# Redesigning a nanobody loop by loop against Heat shock protein 15

The target is Heat shock protein 15 from Pseudomonadota; the sequence used may be one domain of it.

Target sequence: MEERIRLDKWLWAARFFKTRQLAVEAIQGGKVHYKGQRVKPSRTVDIGAEVRITQGEVERVVIVKGLSKQRRPASEARLLYQETEESVRRREEMAEMRRMEAPRPGMRPTKRERRKIVRFKGKNMV

Starting nanobody, with residues numbered sequentially along the chain: QVQLVESGGGLVQAGGSLRLSCAASGRSISSYHNGWFRQAPGKEREFVAVVRGRGGSTDYAHSVKGRFTISRDNAKNTVYLQMNSLKPEDTAVYYCAVIRFHISSSGSDYWGQGTQVTVSS

All structures and binding effects described here are computed estimates, not measurements, and would need to be confirmed by experiment.

1. The first round tests p.Ile103Val, in the third binding loop (CDR3) of the nanobody. In the starting design, Ile103 lies against the target's Glu3, Ile5, Leu67 and Lys69, a mostly greasy patch with charged residues at its rim. Valine keeps the greasy character but is one carbon smaller. The swap is predicted to leave affinity about where it was, so the starting design remains the parent sequence. Val103 still rests on Glu3 and Leu67 but no longer reaches Ile5 or Lys69. A likely reading is that the contacts given up at the edge of this patch were contributing little.

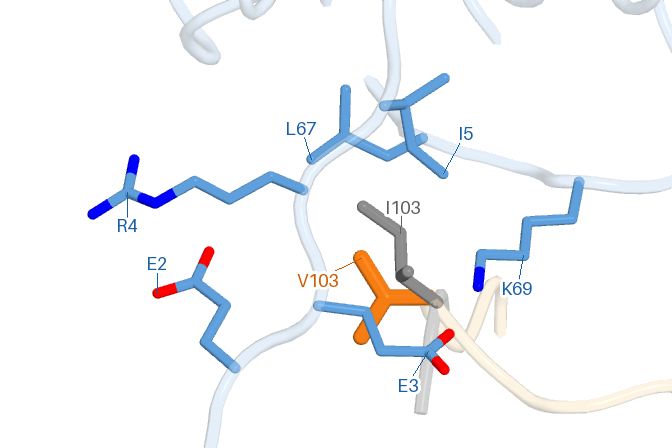
Close-up of p.Ile103Val, with the old side chain in gray, the new one in orange and target residues including Glu3, Ile5, Leu67 and Lys69 in blue. Only one of the repeated predictions is pictured each time, with dashes for its possible hydrogen bonds; the text goes by what most predictions agree on, which may be fewer bonds.

2. Next comes p.Arg52Asp, in the second binding loop (CDR2). Arg52 is a busy residue: its long side chain lies along the target's Lys65, hydrogen-bonds to the backbone of Leu79 and Tyr81, and hydrogen-bonds to Gln82 as well. Aspartate is much shorter and carries the opposite charge. This variant is predicted to bind far more weakly, and the parent sequence stays unchanged. The model does not settle on a reliable placement for the complex, so no new contacts can be read from it. Aspartate is probably too short to replace what arginine's long side chain was doing here.

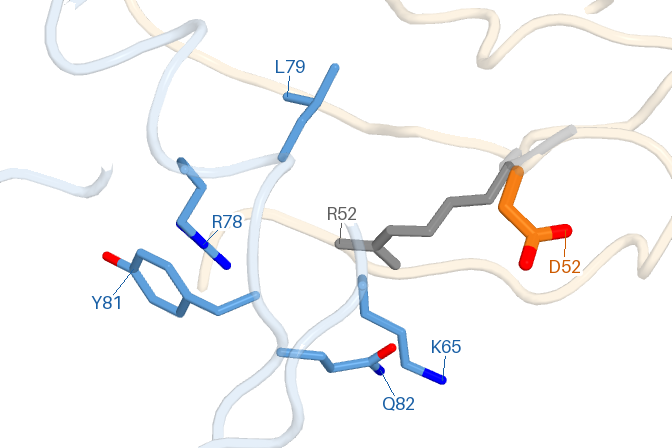
Close-up of p.Arg52Asp, laid onto the pose of the earlier design, with the target's Lys65, Arg78, Leu79, Tyr81 and Gln82.

3. Round three returns to CDR3 with p.Asp109Asn. Asp109 forms a salt bridge with the target's Arg72, although it also sits near Glu76, which has the same negative charge. Asparagine is almost the same size but neutral, so the swap removes both the attraction and the repulsion. By the score it is inferior to the parent sequence, which is kept. Asn109 makes only slight contact with Arg72 and Glu76, and elsewhere the binder's Phe37 no longer rests on the target's Leu79. The simplest inference is that the attraction to Arg72 was worth more than the relief from Glu76.

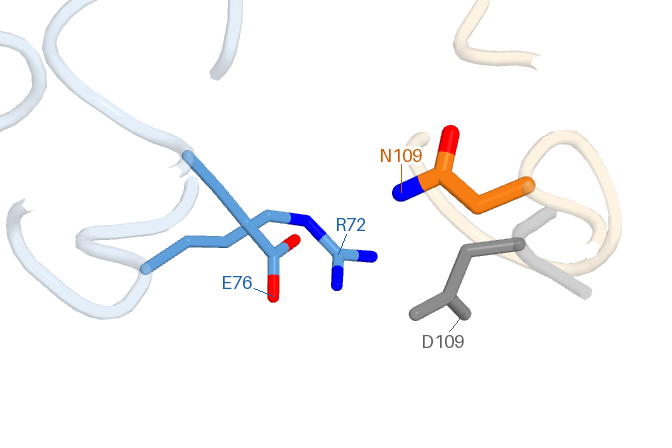
Close-up of p.Asp109Asn, with the target's Arg72 and Glu76.

4. The swap p.Asp59Lys reverses a charge in CDR2. Asp59 pairs with the target's Arg78 in a salt bridge and also lies against Gln82. Lysine is longer and positively charged. The change is expected to reduce affinity severely, and it is not carried forward. Once more the model gives no dependable placement, so the fate of Lys59 itself cannot be described. What can be said is that a positive charge here would face the positive charge of Arg78, and repulsion is a reasonable explanation for the loss.

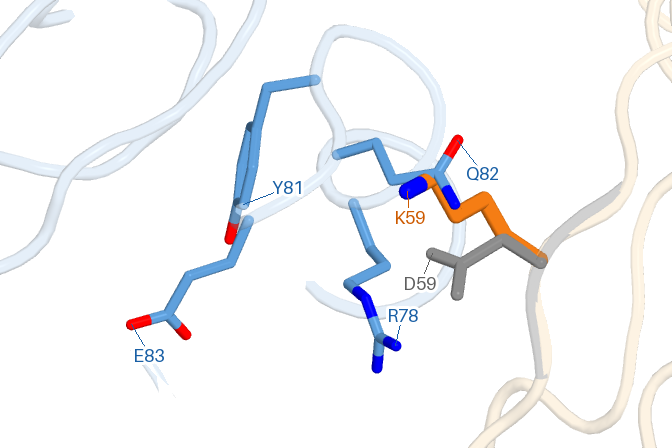
Close-up of p.Asp59Lys, laid onto the pose of the earlier design, with the target's Arg78, Tyr81, Gln82 and Glu83.

5. A gentler change at the same position follows: p.Asp59Asn. The parent sequence still has Asp59, with its salt bridge to Arg78 and its contact with Gln82. Asparagine nearly matches aspartate in size and remains polar, but has no charge. Even so, the predicted loss is again large, and Asp59 is retained. The placement is uncertain here too. Because this swap removes the negative charge without adding a positive one, it suggests that losing the attraction to Arg78 is costly in itself.

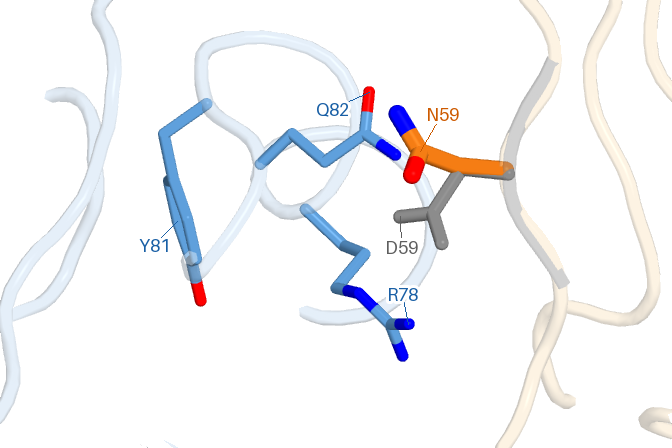
Close-up of p.Asp59Asn, laid onto the pose of the earlier design, with the target's Arg78, Tyr81 and Gln82.

6. Round six moves to p.Ser104Arg, in CDR3 next to Ile103. Ser104 is a small polar residue that only grazes the target's Glu3. Arginine brings length and a positive charge to a neighborhood containing an acidic residue. The result is essentially level with the parent sequence, which is not replaced. Despite the nearby opposite charge, Arg104 forms no lasting contact with the target. A long, flexible side chain that finds no fixed partner would be expected to add little.

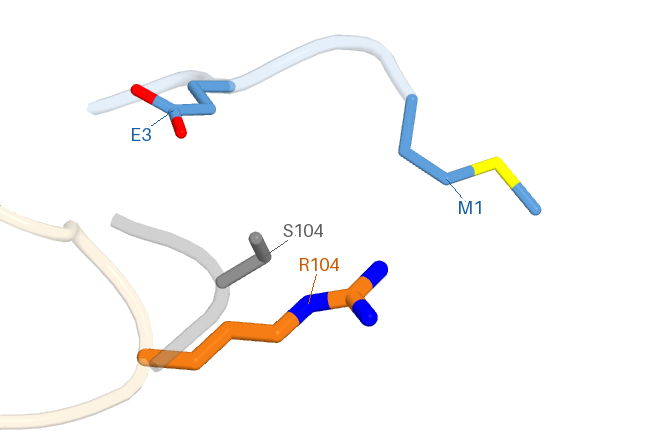
Close-up of p.Ser104Arg, with the target's Met1 and Glu3.

7. A little further along CDR3, p.Ser106Asp replaces another small polar residue with an acidic one. Ser106 has just a marginal contact with the target's Gln70. No meaningful change in affinity is predicted, and the parent sequence carries on as before. Asp106 has no stable partner on the target. With so little contact before or after the swap, a neutral result is unsurprising.

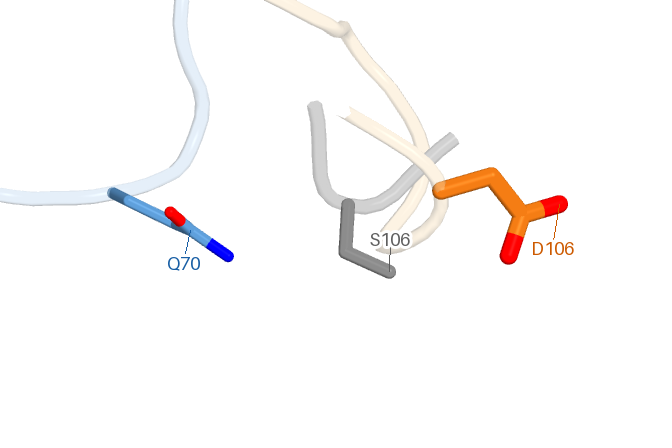
Close-up of p.Ser106Asp, with the target's Gln70.

8. The next swap, p.Ile103Trp, revisits the position from round one, this time going larger. Ile103 is still in place in the parent sequence, resting on the target's Glu3, Ile5, Leu67 and Lys69. Tryptophan offers a broad aromatic surface. The predicted affinity again stays about the same, and isoleucine is kept. The contacts, however, rearrange: Trp103 lies on Ser68 instead of the original four residues, the binder's Phe101 gains a backbone-to-backbone hydrogen bond with Leu67, and His102 comes to rest on Glu2. Meanwhile Arg52 loses its hydrogen bond to Gln82. These gains and losses may roughly cancel.

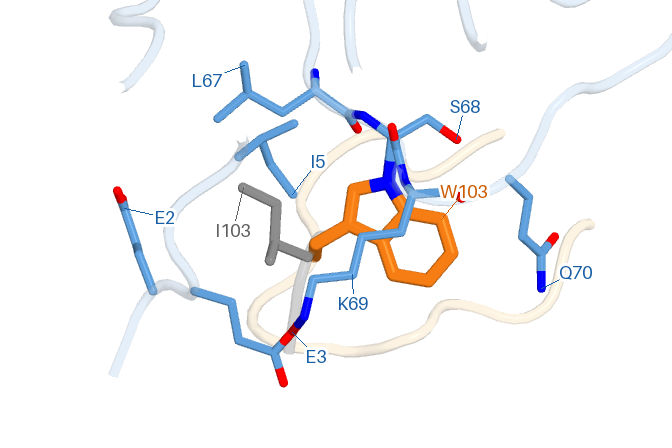
Close-up of p.Ile103Trp, with target residues including Glu3, Ile5, Leu67, Ser68 and Lys69.

9. p.Ser104Asn tries a modestly larger polar residue where serine only brushes Glu3. It scores on a par with the parent sequence and is not adopted. Asn104 has no steady contact with the target, and a salt bridge between the binder's Lys65 and the target's Glu85 disappears. Since the overall prediction hardly moves, that peripheral salt bridge may be contributing little.

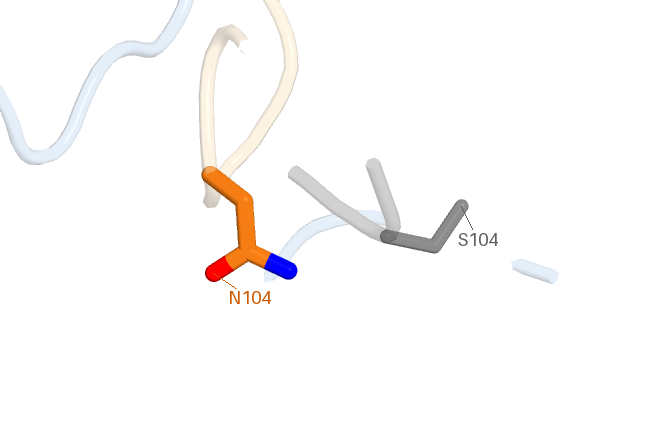
Close-up of p.Ser104Asn, with the old binder laid onto the new pose and no target residue near enough to be drawn.

10. Round ten makes a subtle change at the start of CDR3: p.Ile99Leu. Ile99 lightly touches the target's Arg72, Glu76 and Leu79. Leucine has the same number of carbons, arranged in a different shape. The variant is predicted to bind more weakly, so Ile99 stays. Leu99 keeps only a light touch on Leu79. Other contacts vanish as well: Phe37 on Leu79, the backbone hydrogen bond from Tyr60 to Arg78, and the salt bridge from Lys65 to Glu85. The change in side-chain shape may disturb how the nanobody sits, though the contacts cannot show which loss matters most.

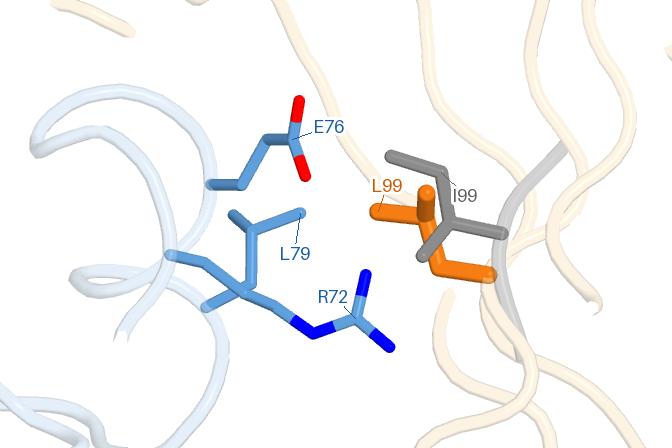
Close-up of p.Ile99Leu, with the target's Arg72, Glu76 and Leu79.

11. Position 104 gets a greasy residue in p.Ser104Val. The serine being replaced has only its faint contact with Glu3. This time the swap is inferior by the score, and serine remains. Val104 finds no steady contact on the target. The listed contacts do not explain the drop; one possibility is that a greasy side chain left without a partner is less comfortable here than a polar one.

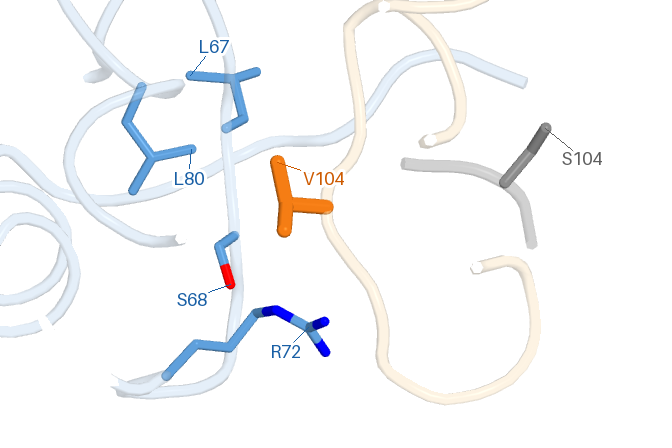
Close-up of p.Ser104Val, with the old binder laid onto the new pose and the target's Leu67, Ser68, Arg72 and Leu80.

12. p.Phe101Ser removes a large aromatic ring from the middle of CDR3. Phe101 covers the target's Ser68, Arg72, Leu79 and Leu80. Serine is small and polar, with little surface to offer. Weaker binding is predicted, and the parent sequence keeps its phenylalanine. Ser101 only skims Lys65, Gly66 and Leu67. The binder's His62 does gain a hydrogen bond to Glu92, but this does not rescue the prediction. Losing the greasy contact with the two leucines is a plausible cause.

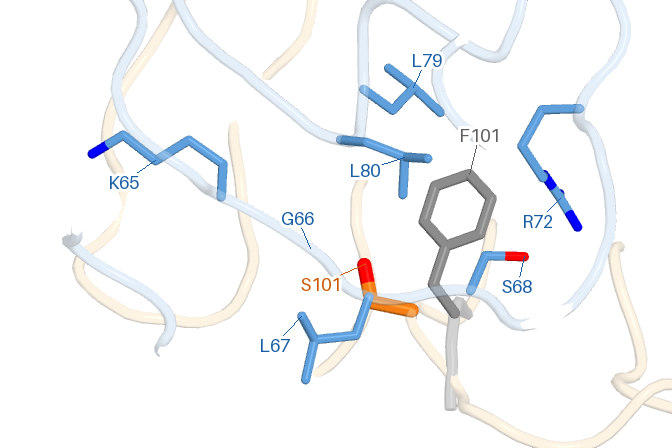
Close-up of p.Phe101Ser, with target residues including Leu67, Ser68, Arg72, Leu79 and Leu80.

13. The same phenylalanine is then changed to a smaller greasy residue in p.Phe101Ile. At stake is the same ring contact with Ser68, Arg72, Leu79 and Leu80. The swap is expected to enhance affinity by a wide margin, and Ile101 enters the parent sequence. The ring's contacts are gone, but Ile101 now forms a backbone-to-backbone hydrogen bond with the target's Leu67, and so does Ile103. In exchange, Ile103 gives up its contacts with Glu3 and Lys69. It seems that a less bulky residue lets the loop pair with the target's backbone, and that this pairing outweighs the lost ring contacts.

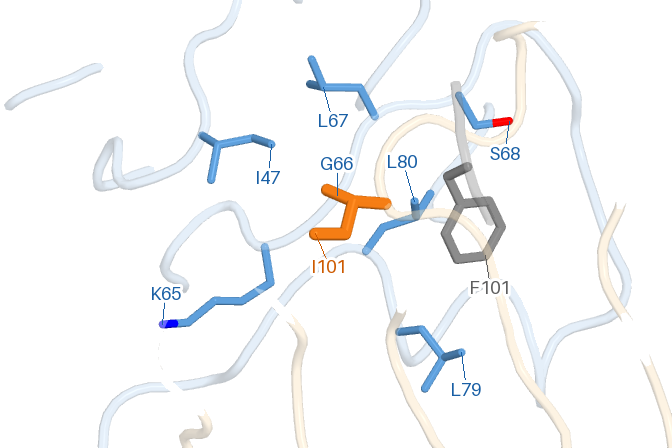
Close-up of p.Phe101Ile, with target residues including Ile47, Gly66, Leu67, Leu79 and Leu80.

14. With isoleucine now in the parent sequence, p.Ile101Leu asks whether a close relative does as well. Ile101 is held by its backbone hydrogen bond with Leu67. Leucine is equally greasy and has the same number of atoms, but branches at a different point. It is predicted to bind more weakly than the isoleucine version, which is kept. Leu101 only lightly touches Gly66 and Leu67, and its backbone hydrogen bond is absent. Greasiness and size alone therefore do not account for the benefit of isoleucine; side-chain shape probably matters too.

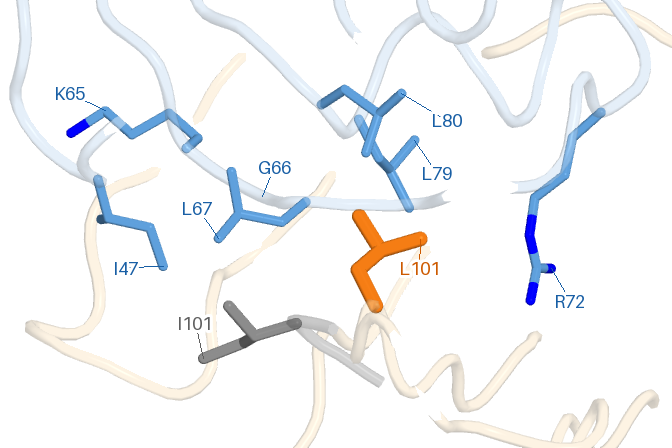
Close-up of p.Ile101Leu, with target residues including Ile47, Gly66, Leu67, Leu79 and Leu80.

15. This round goes back to CDR2 with p.Arg52Phe. In the current parent sequence, Arg52 still lies along Lys65 and hydrogen-bonds to Gln82 and to the backbone of Leu79 and Tyr81, but it also sits close to Arg78, a like charge. Phenylalanine gives up the charge and the hydrogen bonds in return for an aromatic ring. The swap is superior by the score, and Phe52 joins the parent sequence. The ring rests on Lys65, Leu79 and Gln82. Nearby, His33 now lies against Lys65 and hydrogen-bonds to the backbone of Leu79, while Arg54 reaches Ile47; Val50 loses its contact with Leu79. A large ring may suit this greasy and mixed surface well enough to repay the lost hydrogen bonds.

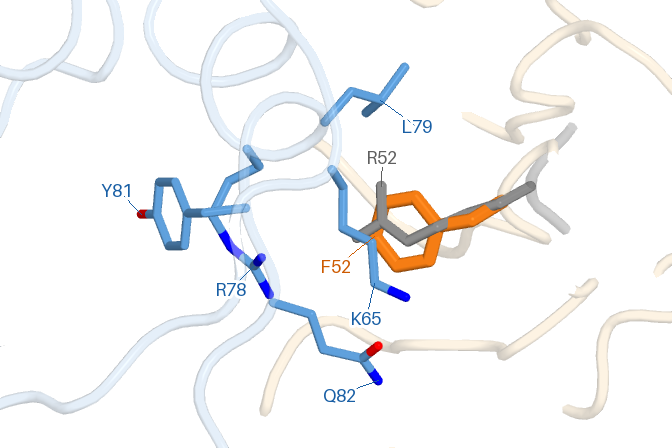
Close-up of p.Arg52Phe, with the target's Lys65, Arg78, Leu79, Tyr81 and Gln82.

The best design of the series combines p.Arg52Phe + p.Phe101Ile and is predicted to bind far more tightly than the starting nanobody.

Final sequence: QVQLVESGGGLVQAGGSLRLSCAASGRSISSYHNGWFRQAPGKEREFVAVVFGRGGSTDYAHSVKGRFTISRDNAKNTVYLQMNSLKPEDTAVYYCAVIRIHISSSGSDYWGQGTQVTVSS

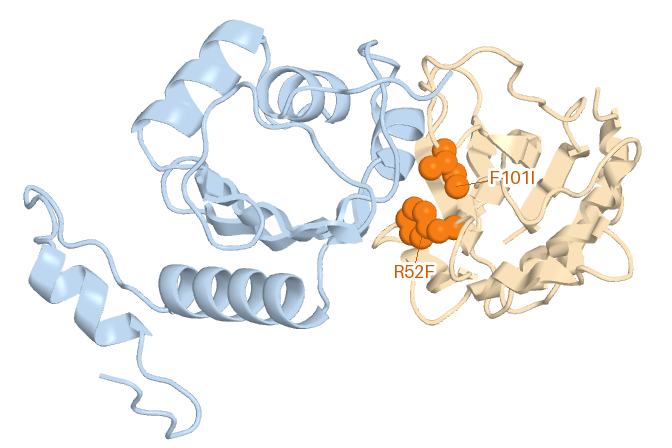
The whole final complex, with the target in pale blue, the nanobody in pale orange and the side chains that differ from the start shown as orange spheres.

What does this target want from a binder? The predictions favor a negative charge at position 59, facing Arg78: both the neutral and the positive replacement are heavily penalized. A negative charge at position 109, near Arg72, also looks worth keeping, with a smaller penalty for removing it. At position 52, a side chain large enough to cover Lys65, Leu79 and Gln82 is favored; phenylalanine does better than arginine, while short, acidic aspartate does badly.

In the middle of CDR3, position 101 favors isoleucine, whose backbone pairs with Leu67. Serine and phenylalanine are both predicted to be poorer there, and leucine does not match isoleucine. Position 99 likewise favors isoleucine over leucine. Position 103 is more forgiving, with valine, isoleucine and tryptophan nearly equal, though they were compared before position 101 changed.

Positions 104 and 106 offer little to gain from the swaps tried. Polar or charged residues are tolerated at 104, but valine is disfavored, and aspartate at 106 makes no difference. The framework residues Phe37, Phe47 and Trp111 rest on the helix around Ser75, Glu76 and Leu79 in the final model; they were never varied, so their importance is untested. Overall, the predictions advise keeping the acids that face the target's arginines, placing a broad ring against Leu79, and avoiding CDR3 side chains that disrupt backbone pairing with Leu67.